# Reading an antibody interface with a HicA toxin

The starting design is an antibody Fv modelled against a bacterial addiction module toxin of the HicA family.

Target: MTKLPQLKPRQVVRGLERAGFAKRKSKGGHRTYVKGALRVTLPYHATDIKPGTLRSIIDQAGMTVEEFLRYL

Starting design: VH: EVQLVQSGAEVKKPGASVKVSCKASGYTSTIYFIHWVRQAPGQGLEWIGGINPRRGNTIYRRKFQGRVTMTADTSTSTVYMELSSLRSEDTAVYYCARFRLNAFDYWGQGTLVTVSS VL: DVQVTQSPSSLSASVGDRVTITCRSSQSLDNEYRVRKLSWYLHKPGKAPQLLIYEASRRASGVPDRFSGSGSGTDFTLTISSLQPEDFATYYCMQFQGNVWTFGQGTKVEIK

A model of the two together, with the target as the first chain:
């Protein structure tokens, strides 16, 4: 339905924070963000997030793609 | 279109348990947490806890930890809240509410639970 | 836990009056991206609560323009610019900073 943009990890993190998620301790190349009992983990590197990974992140964040894009 | 429909009123004795249902319709019910909030007579709104219908994971207010259990049945788009070891002060209207946009945007109609001897 | 306190506990006003209700939080509700985890609700006896304002200042769908929210940090305000007969209700703020959802004690608005 809504087309997925190409986003870098930094952009995805910014969207999560604007949606009310807060950073938790990170380990390795992954960062974890929480809001209540919602927990999102994403790879954090310089390359674009793959479309399937982005869908998974948005699903973990408890919103639709359309809702997440409003926070970018 | 978005609706949260709760089960009917209950009368219980102290020490019993009550299980209230909340059926969602008009949206993809697995996306958003469903929370439970109650209002005792003459009191304000009090948050109890919430459940992710998709994952089944929960968060409970400390006051209710050990007495409340929330479950979900995704096949019927229904969540349940069970409160055990009832006391007279648990008499209240219990609401389910959808957590979306950092707020409770839709609420069930409420379920009166009366605990009396 | 983060607590919120509403003021006043009740008020009486006439149709057409400007009404202001405040909500004070024990901790700042801002994050670095200015998302405010505070919302306002209207509640009438025998009805479900109704969302009015989310993220401190954003009006929910279908909510009349006379309702507005403002504030940041610890101090938040709900304003009704011109009170209508249907606005007789109890109003609640709610915060969820720290993963605990806490309502204010409520403000009862009575219409003379």
């Amino acid at each position: 339905m809504t087309k997925l943009p190409q986003l870098k990890p930094r952009q995805v993190v910014r969207g999560l924070e604007r949606a009310g998620f807060a950073k938790r301790k990170s380990k390795g190349g992954h960062r974890t963000y929480v809001k209540g009992a919602l927990r999102v983990t994403l790879p954090y590197h310089a390359t674009d997030i793959k479309p399937g990974t982005l869908r998974s992140i948005i699903d973990q964040a408890g919103m639709t793609v359309e809702e997440f894009l409003r926070y970018l | 279109e978005v609706q949260l429909v709760q089960s009917g009123a209950e009368v219980k004795k102290p020490g019993a348990s009550v299980k209230v249902s909340c059926k969602a319709s008009g949206y993809t019910s697995t996306i958003y947490f469903i929370h439970w909030v109650r209002q005792a007579p003459g009191q304000g709104l009090e948050w109890i806890g919430g459940i992710n219908p998709r994952r089944g994971n929960t968060i409970y207010r400390r006051k209710f930890q050990g007495r409340v259990t929330m479950t979900a049945d995704t096949s019927t788009s229904t969540v349940y809240m069970e409160l055990s070891s009832l006391r007279s002060e648990d008499t209240a209207v219990y609401y389910c509410a959808r957590f979306r946009l950092n707020a409770f945007d839709y609420w069930g109609q409420g379920t009166l639970v009366t605990v009396s001897s | 836990d983060v607590q919120v306190t509403q003021s006043p506990s009740s008020l009486s006003a006439s149709v057409g009056d400007r009404v202001t209700i405040t909500c004070r939080s024990s901790q700042s509700l801002d994050n670095e991206y200015r998302v405010r985890k505070l919302s306002w609700y209207l509640h009438k006896p025998g009805k479900a609560p109704q969302l009015l304002i989310y993220e401190a200042s954003r009006r929910a769908s279908g909510v009349p323009d006379r309702f507005s929210g403002s504030g940041s940090g610890t101090d938040f305000t709900l304003t009704i610019s011109s009170l209508q007969p249907e606005d007789f209700a109890t109003y609640y703020c709610m915060q969820f900073q720290g993963n605990v959802w806490t309502f204010g004690q409520g403000t009862k608005v009575e219409i003379k």

Numbering is sequential along each chain, and binder residues are marked heavy or light. Heavy CDR-H1 and CDR-H2 cover target A37, L38, D59 and M63, while heavy Y32 and R100 converge on target E67. Heavy N102 links target A19 and K35. The light chain meets target E17, R18, G20, K35, G36 and Y71.

All structures and outcomes here are computed predictions, not measurements. Each candidate is compared with the baseline, the best design so far.

## Heavy F33Y + heavy N102D + light Y33N

What follows from adding a hydroxyl and a charge while removing a ring?

Result: A large predicted loss. In the baseline, heavy F33 rests on target A37 and L38, heavy N102 hydrogen-bonds to target A19 and K35, and light Y33 to target E17. The candidate cannot be placed reliably, so the cause is unresolved.

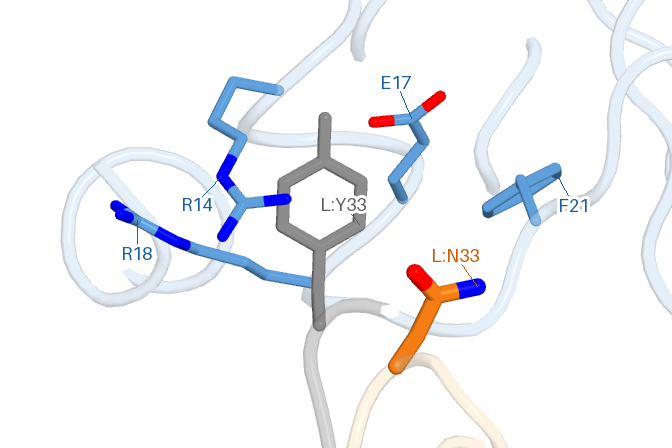
Light Y33N near target R14, E17, R18 and F21, with the old side chain gray, the new orange and the target blue. The close-ups each come from a single predicted structure, whose polar contacts are dashed; the text follows the consensus of the predictions, so the two can differ.

## Heavy R100Y + light V35I + light F96D

Can CDR-H3 gain a ring and CDR-L3 lose one, alongside a modest CDR-L1 enlargement?

Result: The candidate ranks lower, and sits differently. Heavy Y100 lies against target Y71, giving up the salt bridge to target E67. Light I35 reaches target R14 as well as R18, while light D96 loses the packing on target K35.

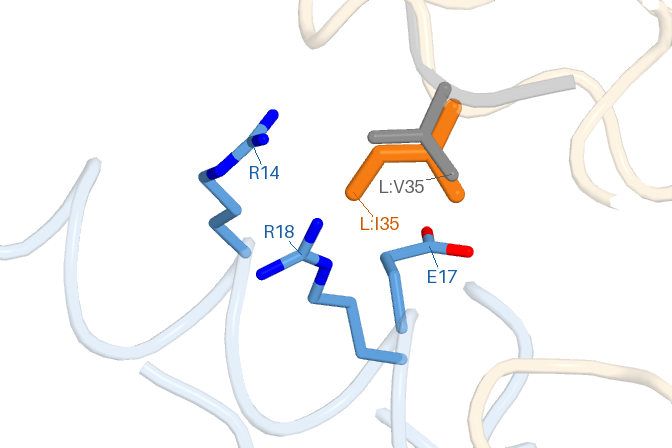
Light V35I near target R14, E17 and R18, with the old binder overlaid on the new pose.

## Heavy R100K + heavy N102M + light V35W

What if CDR-H3 keeps its charge while two positions become larger and greasier?

Result: It ranks far lower, with no dependable pose. Methionine cannot reproduce heavy N102's hydrogen bonds, and tryptophan may crowd target R18, but neither explanation is tested alone.

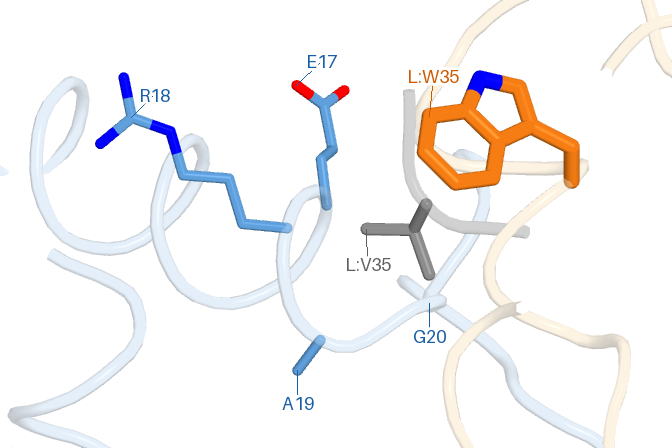
Light V35W, overlaid on the baseline pose, near target E17, R18, A19 and G20.

## Light K37L + light F96L + light N99D

How do two leucines and an aspartate suit CDR-L1 and CDR-L3?

Result: A predicted loss. Light L37 gives up lysine's hydrogen bond to the target G20 backbone and joins light L96 against target K35. Light L96 adds a backbone hydrogen bond to target G36, but light D99 only grazes that loop. The new contacts apparently fail to compensate.

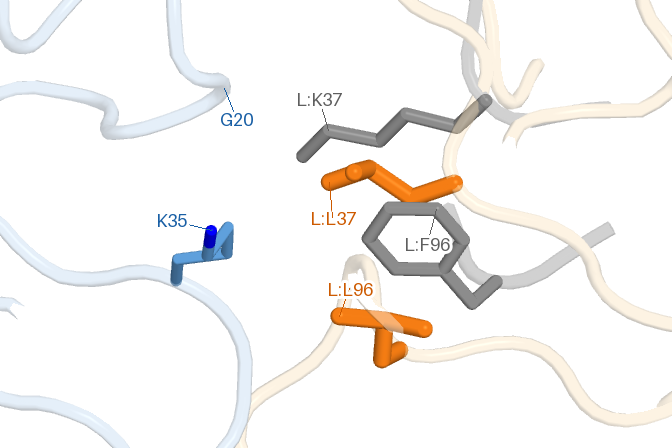
Light K37L and F96L beside target G20 and K35.

## Heavy S29F + heavy R55D + light L29I

What does a CDR-H2 charge reversal do alongside two substitutions outside the contact surface?

Result: A predicted gain, and all three carry forward. Heavy R55's salt bridge to target D59 disappears, and none of the new residues contacts the target steadily. Elsewhere, light R36 engages target R18 and G20 and heavy N102 packs against target K35, while light N31, V35 and N99 lose contacts. The benefit may come indirectly, through loop positioning.

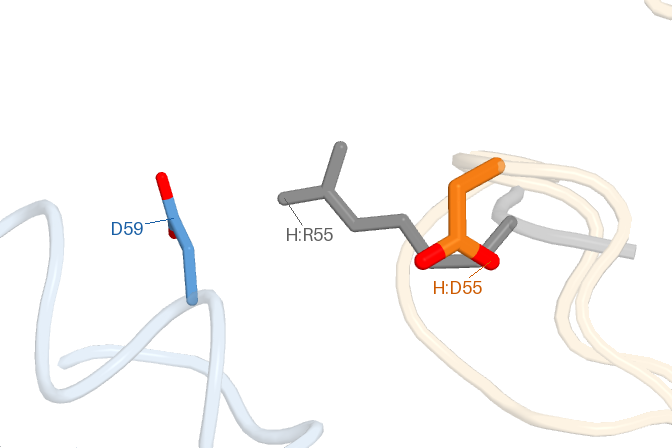
Heavy R55D beside target D59.

## Heavy I31Y + light K37L + light G98Q

Is there room for larger residues in CDR-H1 and CDR-L3 as CDR-L1 sheds a charge?

Result: This combination ranks far lower. Heavy I31 had rested on target M63, while light K37 and G98 skimmed target G20 and G36, respectively. Crowding is plausible, but no reliable pose confirms it.

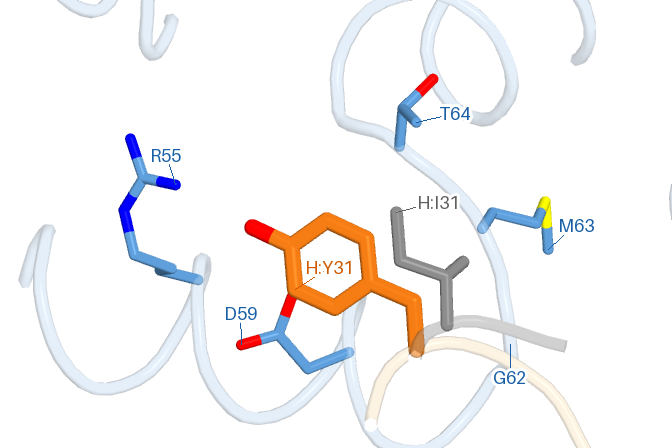
Heavy I31Y near target R55, D59, G62, M63 and T64.

## Heavy Y32R

Can arginine stand in for this CDR-H1 tyrosine?

Result: The predicted loss is large, and the placement uncertain. Tyrosine packs against target G62 and E67 and hydrogen-bonds to the latter. Although arginine would complement glutamate's charge, the ring's shape and hydroxyl seem to matter more.

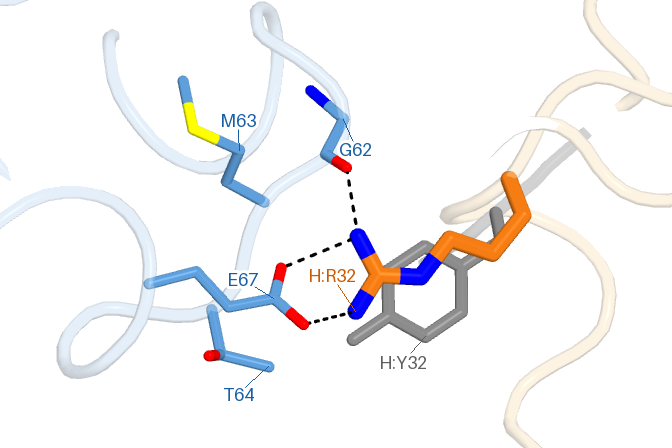
Heavy Y32R near target G62, M63, T64 and E67.

## Light K37L + light F96T + light W101A

What happens when CDR-L3 gives up two aromatics and CDR-L1 a lysine?

Result: The design falls far lower in rank, without a trustworthy pose. Light F96 and W101 had covered target K35 and G36, respectively. Threonine and alanine are probably too small to replace that packing, though the leucine may contribute too.

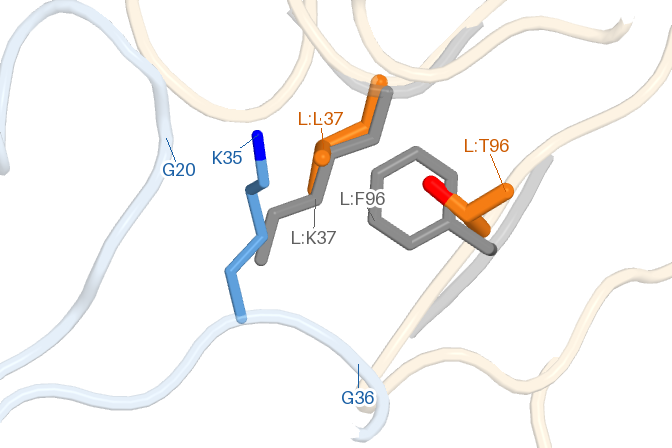
Light K37L and F96T, overlaid on the baseline pose, near target G20, K35 and G36.

## Heavy F33N

How does a small amide fare in place of a CDR-H1 ring?

Result: It ranks higher and becomes the baseline. Heavy N33 keeps contact with target L38 but releases target A37, whose backbone now hydrogen-bonds to heavy N52 and N57. The smaller side chain may let CDR-H2 settle closer, outweighing contacts lost by heavy I59, heavy N102 and light R36.

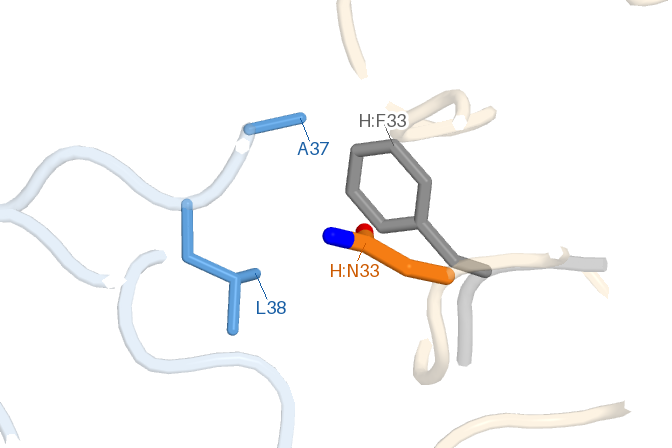
Heavy F33N beside target A37 and L38.

## Heavy N52M + heavy R100T + light R34Y

What comes of replacing a CDR-H2 amide and arginines in CDR-H3 and CDR-L1?

Result: A large predicted loss, with no pose to trust. The substitutions remove the groups that bond to the target A37 backbone and pair with target E67. Light R34 had only brushed target R18, making the heavy changes likelier causes.

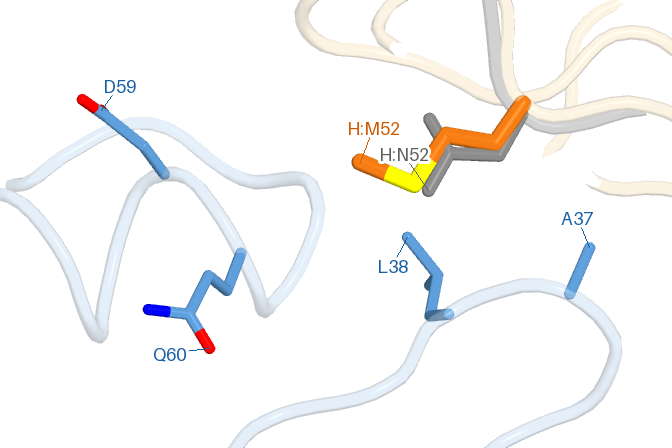
Heavy N52M, overlaid on the baseline pose, near target A37, L38, D59 and Q60.

## Heavy N102Y

Can tyrosine take over this CDR-H3 asparagine's role?

Result: It ranks far lower. Tyrosine packs against target A19 and G20 and bonds to their backbones, but loses the hydrogen bond to target K35. Heavy L101 shifts from target E67 to Y71, and light K37 and E55 lose packing, suggesting that the ring displaces its neighbors.

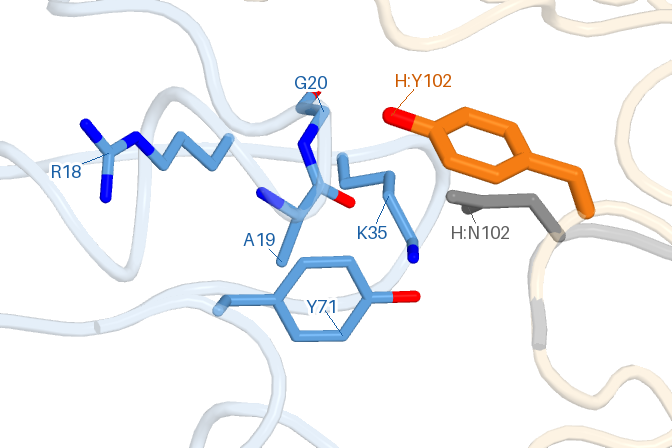
Heavy N102Y near target R18, A19, G20, K35 and Y71.

## Light R36V

Does this CDR-L1 position need its charge?

Result: The ranking is essentially unchanged, and the baseline stays. Neither arginine nor valine holds a steady target contact in this background, which probably explains the tolerance.

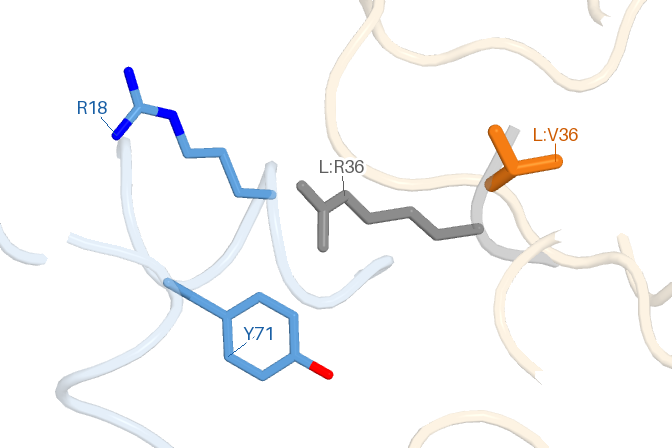
Light R36V near target R18 and Y71.

## Heavy I51W + heavy N57D + light Y33G

What if CDR-H2 gains bulk and an acid while CDR-L1 loses a side chain?

Result: A loss is predicted. Heavy D57 trades the hydrogen bond to the target A37 backbone for a salt bridge with target R39. Light G33 loses tyrosine's hold on target E17, and heavy W51 makes no lasting contact. A new salt bridge does not guarantee a gain.

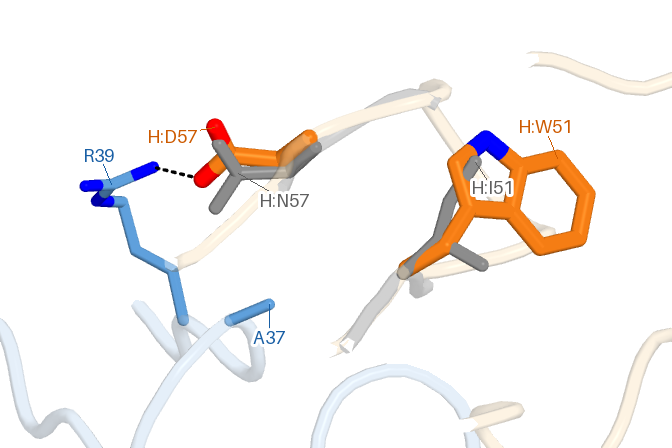
Heavy N57D and I51W near target A37 and R39.

## Heavy I31T + heavy N52I + light N99T

How do these three beta-branched replacements fit?

Result: Together they rank far lower. Heavy T31 still meets target M63, and heavy I52 lies against target A37 and L38. However, heavy positions 52 and 57 lose their hydrogen bonds to the target A37 backbone, as light 99 does with target G36. Packing seems a poor replacement for these bonds.

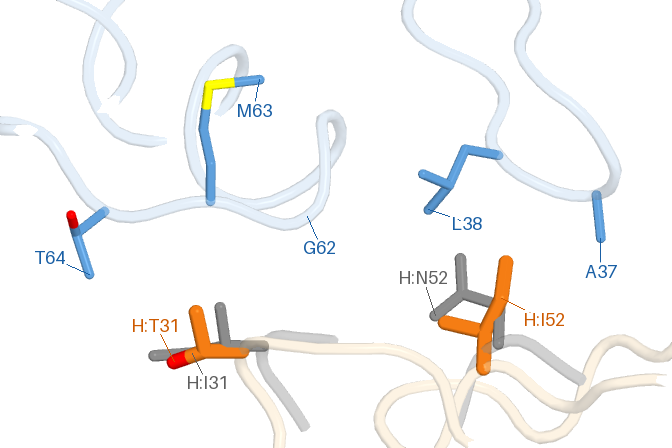
Heavy I31T and N52I near target A37, L38, G62, M63 and T64.

## Heavy G50L + light R34K + light E55D

What do two charge-preserving swaps and a new CDR-H2 side chain bring?

Result: They bring a large predicted loss. The shorter light D55 no longer reaches target Y71, and light K34 has no steady contact. Heavy L50 presses on target A37, perhaps explaining why heavy N52 and N57 lose contacts there.

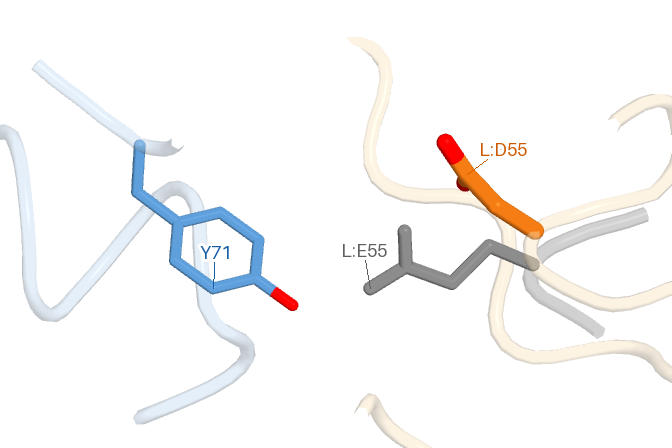
Light E55D beside target Y71.

## Heavy T58W

Does a large ring at this CDR-H2 position make a difference?

Result: It ranks about level and is not kept. Tryptophan, like threonine, only grazes target A37, so its bulk probably points away from the interface.

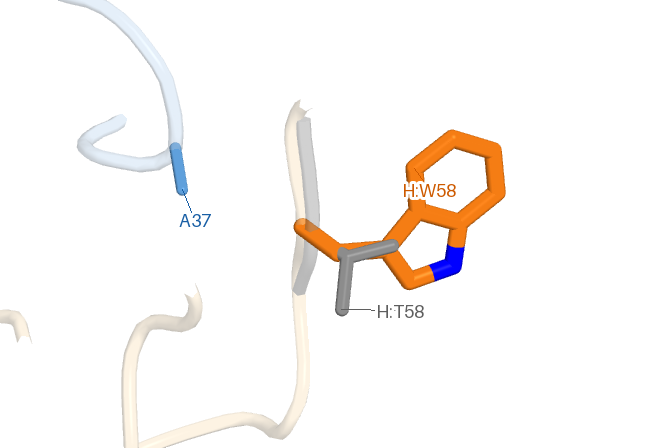
Heavy T58W near target A37.

## Heavy N57L + light Y33D + light R36G

How does a greasier CDR-H2 combine with a more acidic CDR-L1?

Result: Little change is predicted, so the baseline remains. Heavy L57 keeps the packing on target A37 without the hydrogen bond, and light D33 exchanges target E17 for a salt bridge to target R14. With added packing from heavy I59 and light N99, gains and losses may cancel.

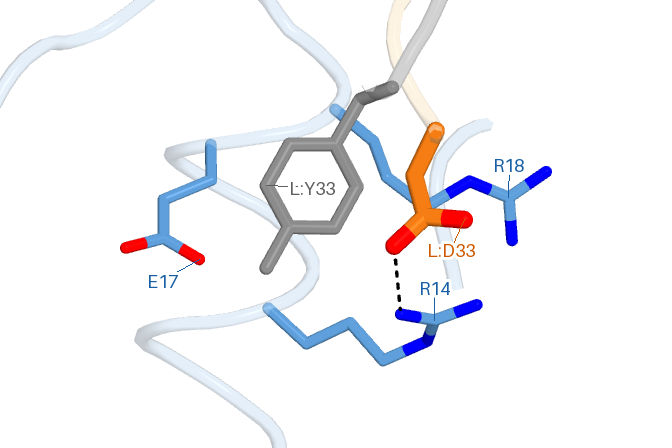
Light Y33D near target R14, E17 and R18.

## Heavy I31Y + heavy I59T + heavy N102W

Can CDR-H1 and CDR-H3 take aromatics while CDR-H2 is trimmed?

Result: The candidate ranks far lower and has no reliable placement. The isoleucines had packed against target M63 and G36. Tryptophan may overfill heavy N102's site between target A19 and K35, though its effect is not isolated.

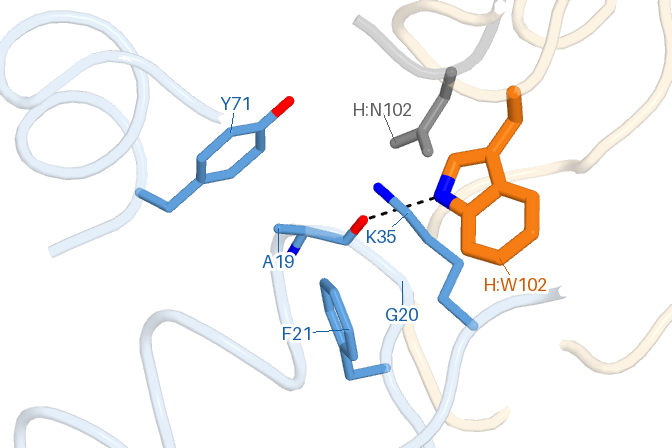
Heavy N102W near target A19, G20, F21, K35 and Y71.

## The overall best and what the target wants

The best design carries heavy S29F + heavy F33N + heavy R55D + light L29I. It ranks far higher than the start, with a confidently predicted interface.

Final design: VH: EVQLVQSGAEVKKPGASVKVSCKASGYTFTIYNIHWVRQAPGQGLEWIGGINPRDGNTIYRRKFQGRVTMTADTSTSTVYMELSSLRSEDTAVYYCARFRLNAFDYWGQGTLVTVSS VL: DVQVTQSPSSLSASVGDRVTITCRSSQSIDNEYRVRKLSWYLHKPGKAPQLLIYEASRRASGVPDRFSGSGSGTDFTLTISSLQPEDFATYYCMQFQGNVWTFGQGTKVEIK

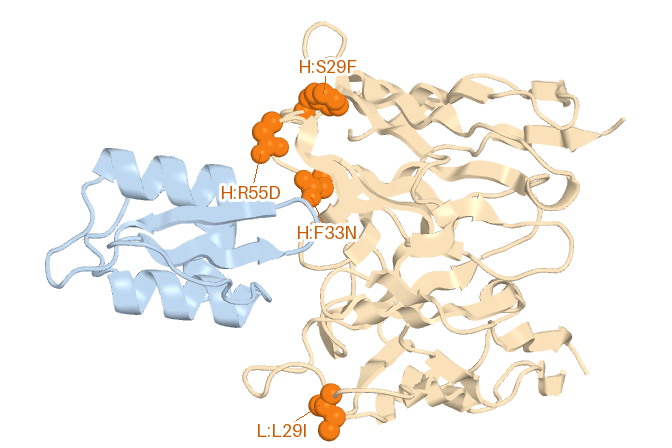
The final complex, with the target pale blue, the binder pale orange and side chains that differ from the start as orange spheres.

The predictions favor tyrosine at heavy 32 against target G62 and E67, asparagine at heavy 102 between target A19 and K35, and asparagine over phenylalanine at heavy 33 beside target L38. Single substitutions support each preference.

Combined substitutions give weaker support for arginine at heavy 100 opposite target E67, asparagine at heavy 52 and light 99 along the target G36–A37 backbone, aromatics at light 96 and 101, isoleucine at heavy 31, lysine at light 37, and glutamate at light 55 reaching target Y71.

Light 36 and heavy 58 tolerate the changes tried, while heavy 57 and light 33 can vary in some combinations. The predictions favor avoiding bulk at heavy 102, keeping the aromatic packing of heavy Y32 and CDR-L3, and leaving room for small polar side chains to reach the target's backbone.